Tuning a minibinder against a Bacillus spore coat protein

The target is a spore coat protein from Bacillus, possibly a single domain of it. The binding site spans strands, nearby loops and one side of a helix, and is rich in acidic side chains.

Target sequence: MEQEKIDILAETLLLEVITQKVEMIEQLPIMLKGIDYLNGWAEVISKTTECEIFESDAPSVMNFFTVGEKVLIELEMPCLISTWQNREQLLRITTTVKAKCLVSHAEVFDWNNMNKIELLNRQKDVQFVELNYIDTECDDIRAY

Starting binder: MTPQQRAQLEHTEQRLRELRRMARRDPEGQAQVAEREAIFDEIRDALLNGDIDDAEFKKRIQALQRMNWKLAKRLSQ

Modelled complex:
């Protein structure tokens, strides 16, 4: 699998899939696990109704491995995330997503007629083998 | 406009001000900031006029922020 094609997958398909995953409320306690939870993060997490990426870099491909019709892609994506209780902003979180994504049927993509919409329609071919958050920092809005 | 949309616009505008400051002695950087400011204005106006919904707004503003992040990295070297 050529590096150029892997970069296209990362910048289009994987960016979308990772964004959707990171914005799930269920990821918030996982994201904050490494921060000092004695500051009462549990209460802020329980009040959260929405998570939203305000800003991110494109995913950086750290490595990839081709196995048959599949490719395993290891990548990092720095993000700034805002959390909300309805209309009230609760947290601003900076983190780096580290993901291992297994993409099925990668060798049968129509690379000669590449269309980003067609790549995004392939979201069902993406499986997270691993998803971690590193270098996480958070504003403590509970200080008042 | 929703509080989330307003907050995202304010955040992006703050980022653009920071980029303008970083580019003050870099004519190419100044041109790149101006391009991003024009894109920001277009997105804001489209949202305020009701020409785009929230999903389209998020798509466009996040794409602009990725452009902004890339420029910040270049200007900081």
């Amino acid at each position: 699998m050529e590096q150029e094609k892997i970069d296209i997958l990362a910048e289009t398909l994987l960016l979308e899939v990772i964004t959707q995953k990171v914005e799930m409320i269920e990821q918030l306690p996982i994201m904050l696990k490494g921060i000092d939870y004695l500051n009462g993060w549990a209460e802020v997490i329980s009040k959260t109704t929405e998570c939203e990426i305000f800003e991110s870099d494109a995913p950086s491909v750290m490595n990839f491995f081709t196995v048959g019709e599949k490719v395993l892609i290891e990548l990092e994506m720095p993000c700034l995330i805002s959390t909300w209780q309805n209309r009230e902003q609760l947290l601003r979180i900076t983190t780096t997503v580290k993901a291992k994504c297994l993409v099925s049927h990668a060798e049968v993509f129509d690379w000669n007629n590449m269309n980003k919409i067609e790549l995004l329609n392939r979201q069902k071919d993406v499986q997270f083998v691993e998803l971690n958050y590193i270098d996480t920092e958070c504003d403590d809005i509970r200080a008042y | 406009m929703t509080p989330q949309q307003r907050a995202q616009l304010e955040h992006t505008e703050q980022r653009l001000r920071e980029l303008r400051r970083m580019a003050r002695r870099d004519p190419e950087g100044q041109a790149q900031v101006a391009e991003r400011e024009a894109i920001f204005d277009e997105i804001r106006d489209a949202l305020l006029n009701g020409d785009i919904d929230d999903a389209e707004f998020k798509k466009r503003i996040q794409a602009l922020q990725r452009m902004n992040w890339k420029l910040a990295k270049r200007l900081s070297q």

The binder has 77 residues and meets the site with its first and third helices. All structures and binding effects here come from computer modelling, not from experiment. Each candidate carries swaps in the binder and is compared with the parent sequence, the best design so far.

What happens with Gln65Glu/Arg66Gln? Prediction: computed binding goes down sharply, and no reliable binding position emerges. In the parent, Gln65 hydrogen-bonds to target Glu55, while Arg66 rests against target Leu15 and Asp57. Adding an acid and removing a positive charge plausibly clashes with this acidic patch.

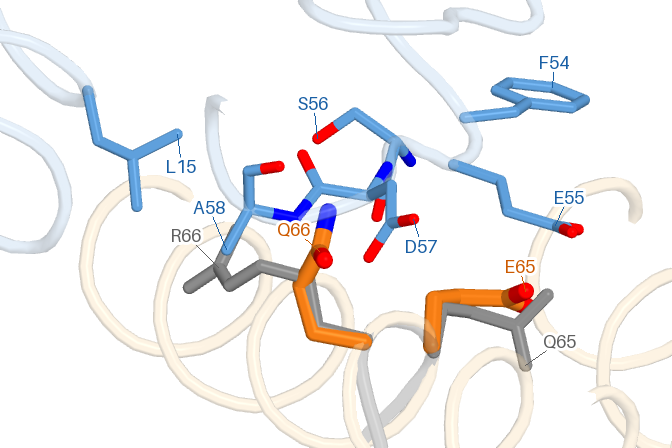
Gln65Glu/Arg66Gln overlaid on the parent's pose near target Leu15, Glu55 and Asp57, with old side chains gray, new ones orange and target residues blue. Dashes in these pictures mark polar contacts in a single prediction; some don't hold up in repeat predictions, and the text doesn't count them.

How does Gln4Phe/Arg66Lys fare? Prediction: it scores far below the parent and cannot be placed with confidence. Gln4 lies against target Trp84 and hydrogen-bonds to target Glu50 and the Asn86 backbone, bonds a phenyl ring cannot make. Lysine keeps the charge at 66, so charge alone does not rescue this pair.

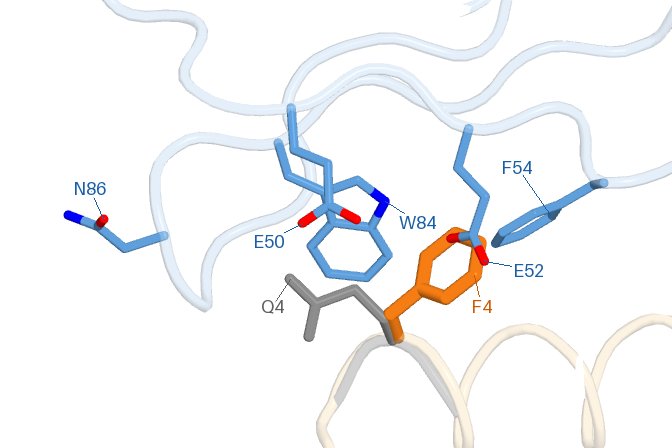
Gln4Phe overlaid on the parent's pose, with target Glu50, Trp84 and Asn86.

What about Gln8His/Ala46Glu? Prediction: binding is improved in the model, and this becomes the parent. Gln8 hydrogen-bonded to the backbone of target Phe54; His8 still leans on that residue but bonds to target Glu52. Binder Gln62 also gains a hydrogen bond to target Glu23. Position 46, in the second helix, has no lasting contact, so histidine is the likelier cause, though it is not tested alone.

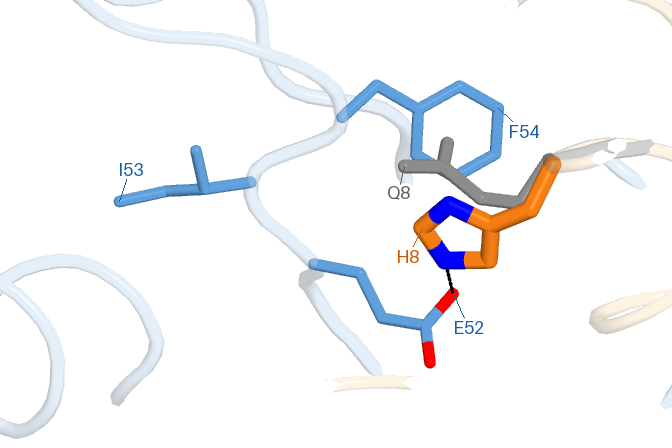
Gln8His beside target Glu52, Ile53 and Phe54.

Next, what does Gln4Met/His8Ile/Arg66Ala do? Prediction: computed affinity falls steeply, leaving the binding position uncertain. Methionine and isoleucine cannot replace the side-chain hydrogen bonds to the target's Asn86 backbone and Glu52, and alanine is probably too short to reach target Leu15.

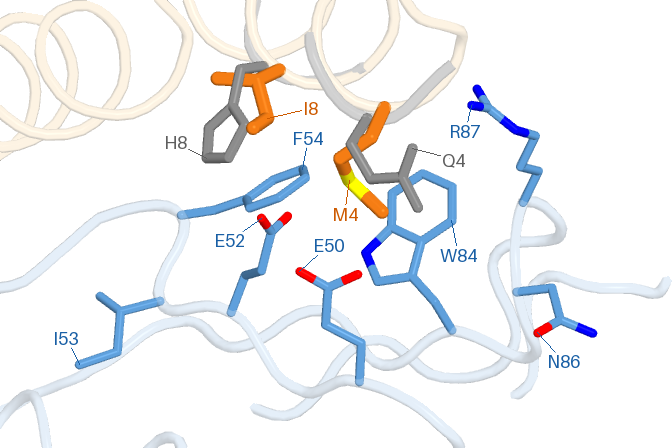
Gln4Met/His8Ile overlaid on the parent's pose, with target Glu52, Phe54, Trp84 and Asn86.

Where does Lys58Tyr/Lys70Asn land? Prediction: far below the parent, with no dependable docking. Lys58 forms salt bridges with target Glu23 and Glu52, whereas Lys70 has no regular partner. Losing the charge at 58 is a plausible cause.

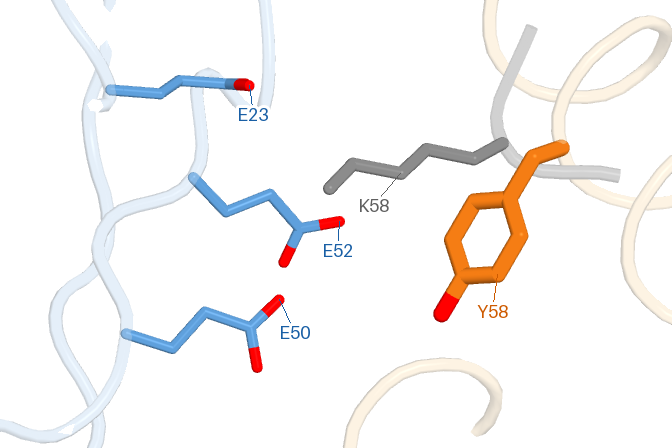
Lys58Tyr near target Glu23, Glu50 and Glu52.

What comes of Gln4Arg/Ala7Glu? Prediction: the pair is computed to be strongly unfavorable. Arg4 forms salt bridges with target Glu50 and Glu52 but drops the bond to the target's Asn86 backbone. Glu7 pairs with target Arg92 while still touching target Phe54 and Trp84, as alanine did. Burying a charge against those rings may cost more than the new bridges repay.

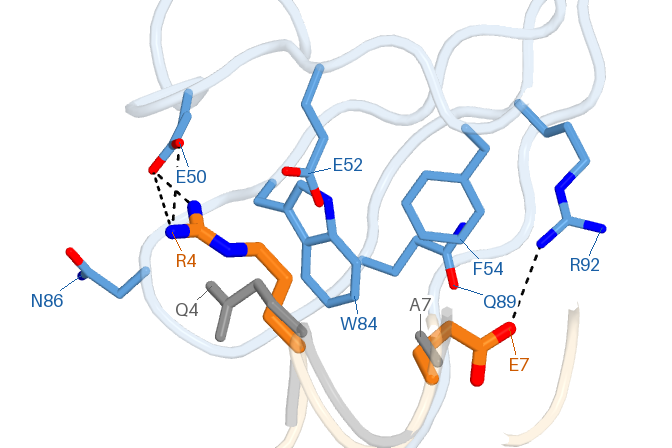
Gln4Arg/Ala7Glu among target Glu50, Glu52, Phe54, Trp84 and Arg92.

How about Pro3Asn/Lys70Leu? Prediction: computed binding drops heavily, and the model finds no trustworthy arrangement. Pro3 sits against target Arg87, a contact that polar asparagine may suit less well. Lys70 has no stable contact to lose, though its charge could matter at a distance.

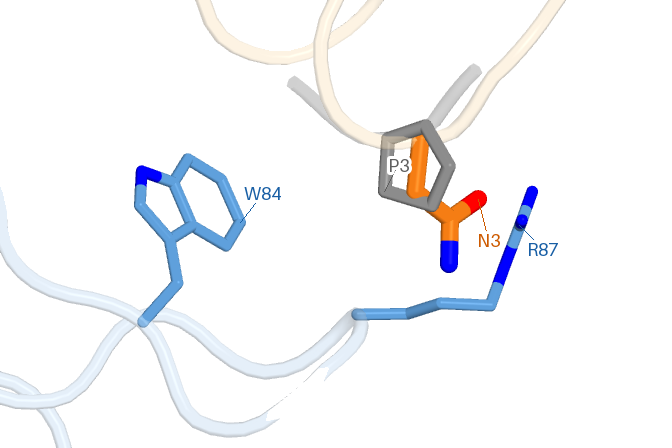
Pro3Asn near target Trp84 and Arg87.

What is the effect of His8Tyr/Lys58Arg? Prediction: modelled binding is greatly reduced, with the placement unresolved. His8 and Lys58 both engage target Glu52 in the parent. The swaps preserve a ring and a positive charge, so their extra bulk may be the difficulty.

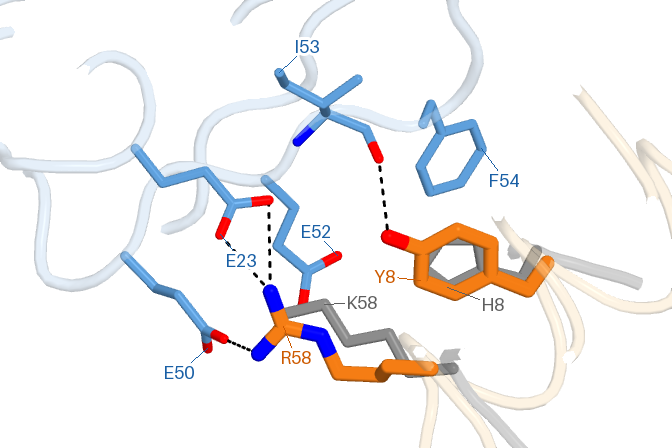
His8Tyr/Lys58Arg near target Glu23, Glu52 and Phe54.

And His8Asn/Lys58Glu/Lys73Asn? Prediction: this candidate scores far lower and has no reliable pose. It removes the ring lying on target Phe54, puts an acid beside target Glu23 and Glu52, and gives up the salt bridge from Lys73 to target Asp57. Any of these could contribute.

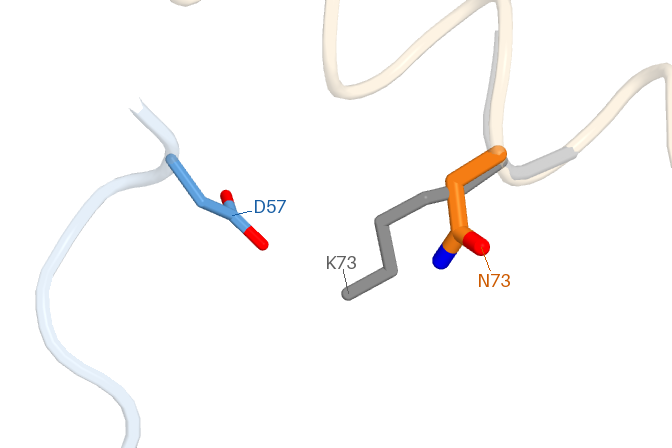
Lys73Asn overlaid on the parent's pose, with target Asp57.

What follows from Pro3Val/Gln4Arg? Prediction: computed affinity falls. Val3 keeps proline's contact with target Arg87 and adds target Trp84. Arg4 bridges to target Glu50 and retains the Asn86 backbone bond, but leaves target Glu52, and binder Gln62 loses its bond to target Glu23. Both candidates with Arg4 have declined, which casts suspicion on it.

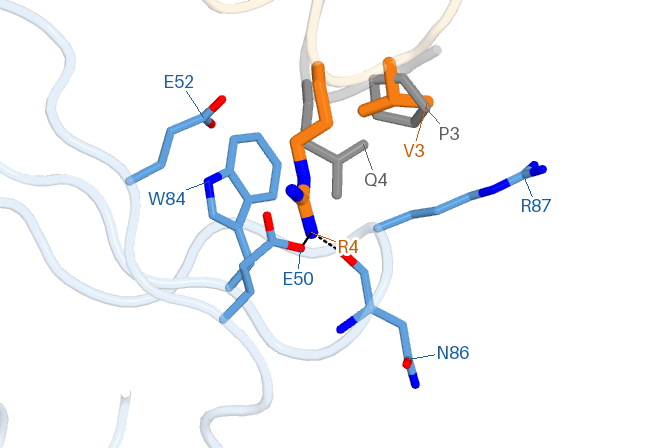
Pro3Val/Gln4Arg with target Glu50, Glu52, Trp84 and Arg87.

How does Arg21Glu/Asp54Glu compare? Prediction: computed binding goes up, and both swaps are carried forward. Neither position, in the first and third helices respectively, touches the target consistently before or after. The contacts do not explain the gain.

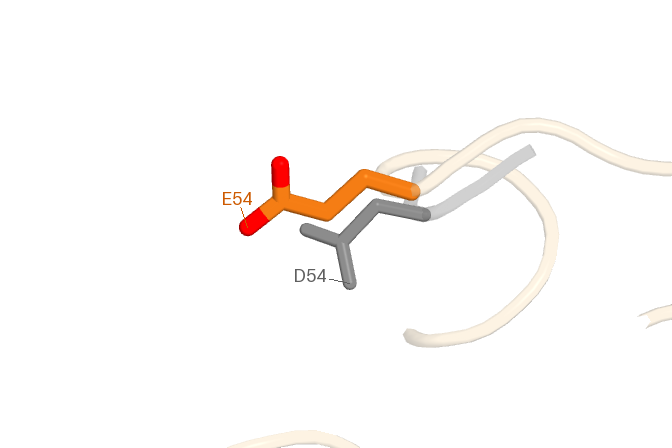
Asp54Glu, with no target residue close enough to draw.

What does Pro3Asn/Gln62Gly/Lys73Gln bring? Prediction: a large fall in computed affinity, without a credible docked position. Glycine cannot make Gln62's hydrogen bonds to target Glu23 and the Ile53 backbone. The contact of Pro3 with target Arg87 is also altered, and neutral Gln73 cannot form a salt bridge with target Asp57.

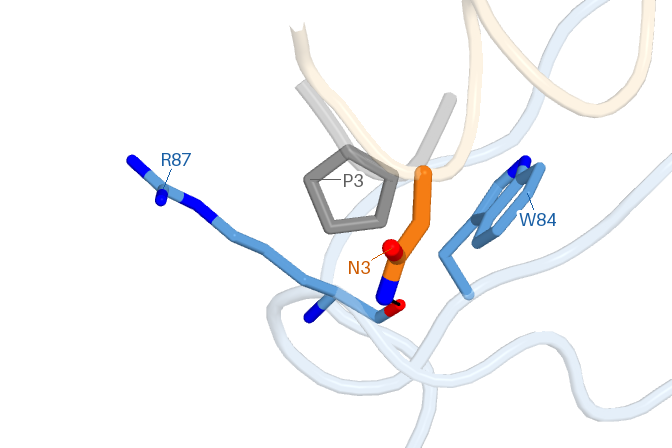
Pro3Asn beside target Trp84 and Arg87.

What about Leu48Glu/Ser76Ala? Prediction: modelled binding is essentially unchanged, and the parent stays. These positions, in the second helix and near the end of the third, make no persistent target contact with either side chain.

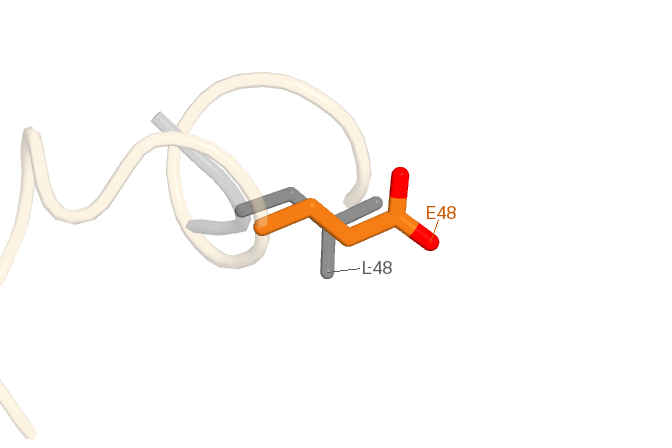
Leu48Glu, with no target residue within drawing range.

How does Pro3Glu/Arg15Asn turn out? Prediction: computed binding goes down a long way, and the binder shifts. Glu3 only grazes target Trp84 and Arg87, and short, neutral Asn15 gives up the salt bridge to target Glu55. Binder Gln4 loses target Glu52 and Asn86, and binder Ala7 leaves target Trp84, suggesting that the first helix has loosened.

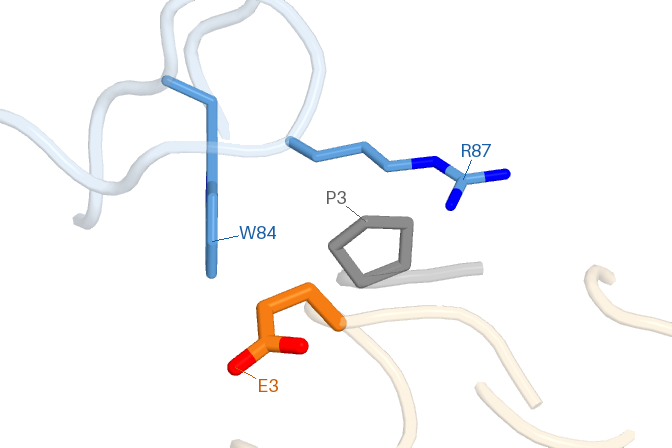
Pro3Glu near target Trp84 and Arg87.

What happens with Lys58Met/Gln62Ile? Prediction: the change is computed to be very unfavorable, and the placement is uncertain. In the parent, both residues bond to target Glu23, and Gln62 also reaches the target's Ile53 backbone. Nonpolar replacements would leave those groups without these partners.

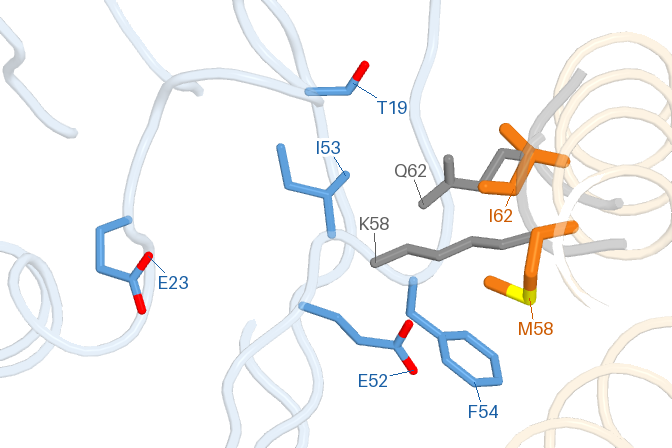
Lys58Met/Gln62Ile near target Thr19, Glu23, Glu52 and Ile53.

Where does Ala7Asn/Arg66Tyr stand? Prediction: it scores far below the parent, with no well-defined complex. Asparagine brings a larger, polar group to alanine's place against target Phe54 and Trp84. Tyrosine replaces a flexible, charged side chain with a rigid ring beside target Leu15 and Asp57. Either could disturb the fit.

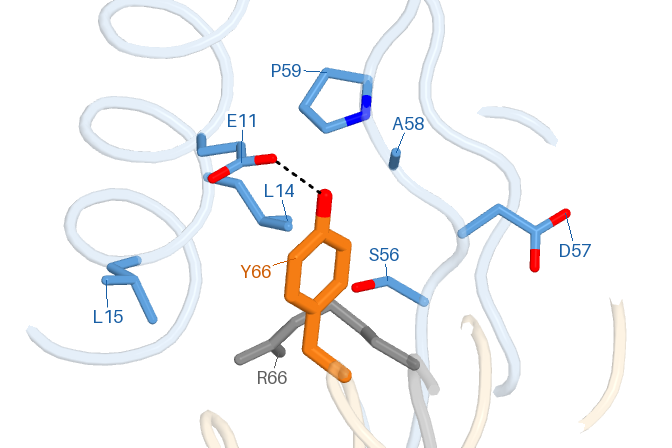
Arg66Tyr near target Leu15, Ser56 and Asp57.

What is the result of Arg66Gln/Lys73Arg? Prediction: computed affinity falls markedly. Arg73 preserves the salt bridge to target Asp57, while Gln66 touches that residue but no longer target Leu15. Binder Gln4 also loses target Glu52, and binder Gln62 its bond to target Glu23. Every candidate replacing Arg66 has dropped, hinting that it matters, though it is never swapped alone.

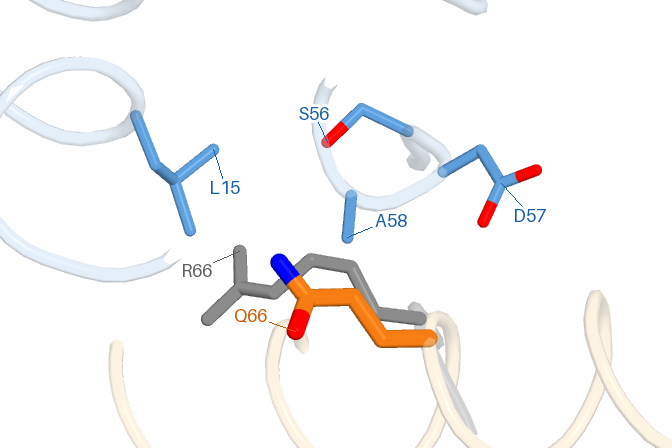
Arg66Gln with target Leu15, Ser56 and Asp57.

What does Pro3Val/Glu28Ala/Gln65Gly do? Prediction: computed binding is improved, and all three swaps are kept. Val3 rests on target Arg87 as proline did, and position 28 stays clear of the target. Gln65 lay against target Glu55, which Gly65 hardly reaches, and binder Arg15 now lies along that glutamate as well as pairing with it. Glycine may make room for this, but the credit cannot be divided among the swaps.

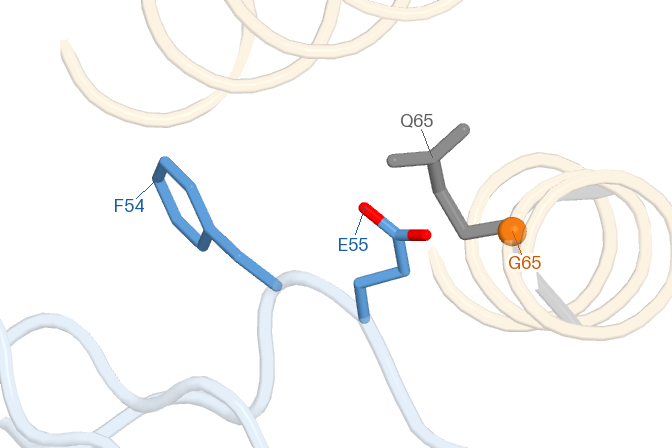
Gln65Gly beside target Phe54 and Glu55.

That candidate is the best overall, with a confidently modelled interface and predicted binding far above the start. It carries Pro3Val/Gln8His/Arg21Glu/Glu28Ala/Ala46Glu/Asp54Glu/Gln65Gly.

Final binder: MTVQQRAHLEHTEQRLRELREMARRDPAGQAQVAEREAIFDEIRDELLNGDIDEAEFKKRIQALGRMNWKLAKRLSQ

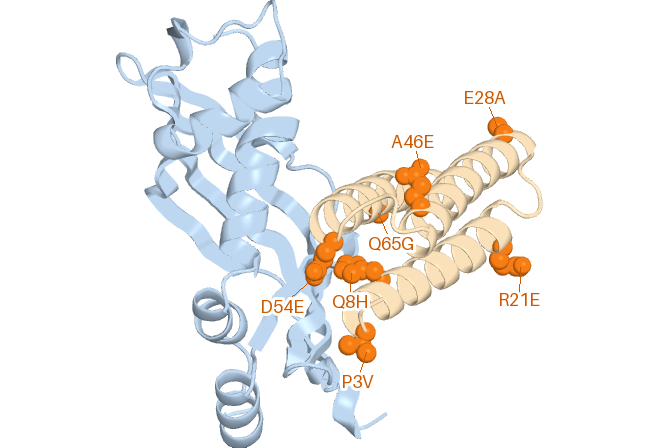
The final complex, with the target pale blue, the binder pale orange and side chains that differ from the start as orange spheres.

What does this target want? Since swaps always come in groups, the preferences are inferences. On the binder's first helix, the predictions favor proline or valine at 3 against target Arg87, glutamine at 4 by target Trp84 and Asn86, and small, nonpolar alanine at 7 against target Phe54 and Trp84. They favor histidine at 8 for target Glu52 and Phe54, and arginine at 15 for target Glu55. Binder His11, never varied, also contacts target Phe54 and Glu55.

On the third helix, they favor Lys58 and Gln62 facing target Glu23, Arg66 against target Leu15 and Asp57, and Lys73 paired with that aspartate. Binder Trp69, also never varied, covers target Glu55 to Asp57 and Pro78, while position 65 can be as small as glycine.

The predictions argue against acids facing the target's acids, nonpolar replacements for the polar side chains at 4, 8, 58 and 62, and polar residues at 3 or 7. Extra salt bridges do not ensure better computed binding, and even exchanges between lysine and arginine appear only in candidates that score far lower.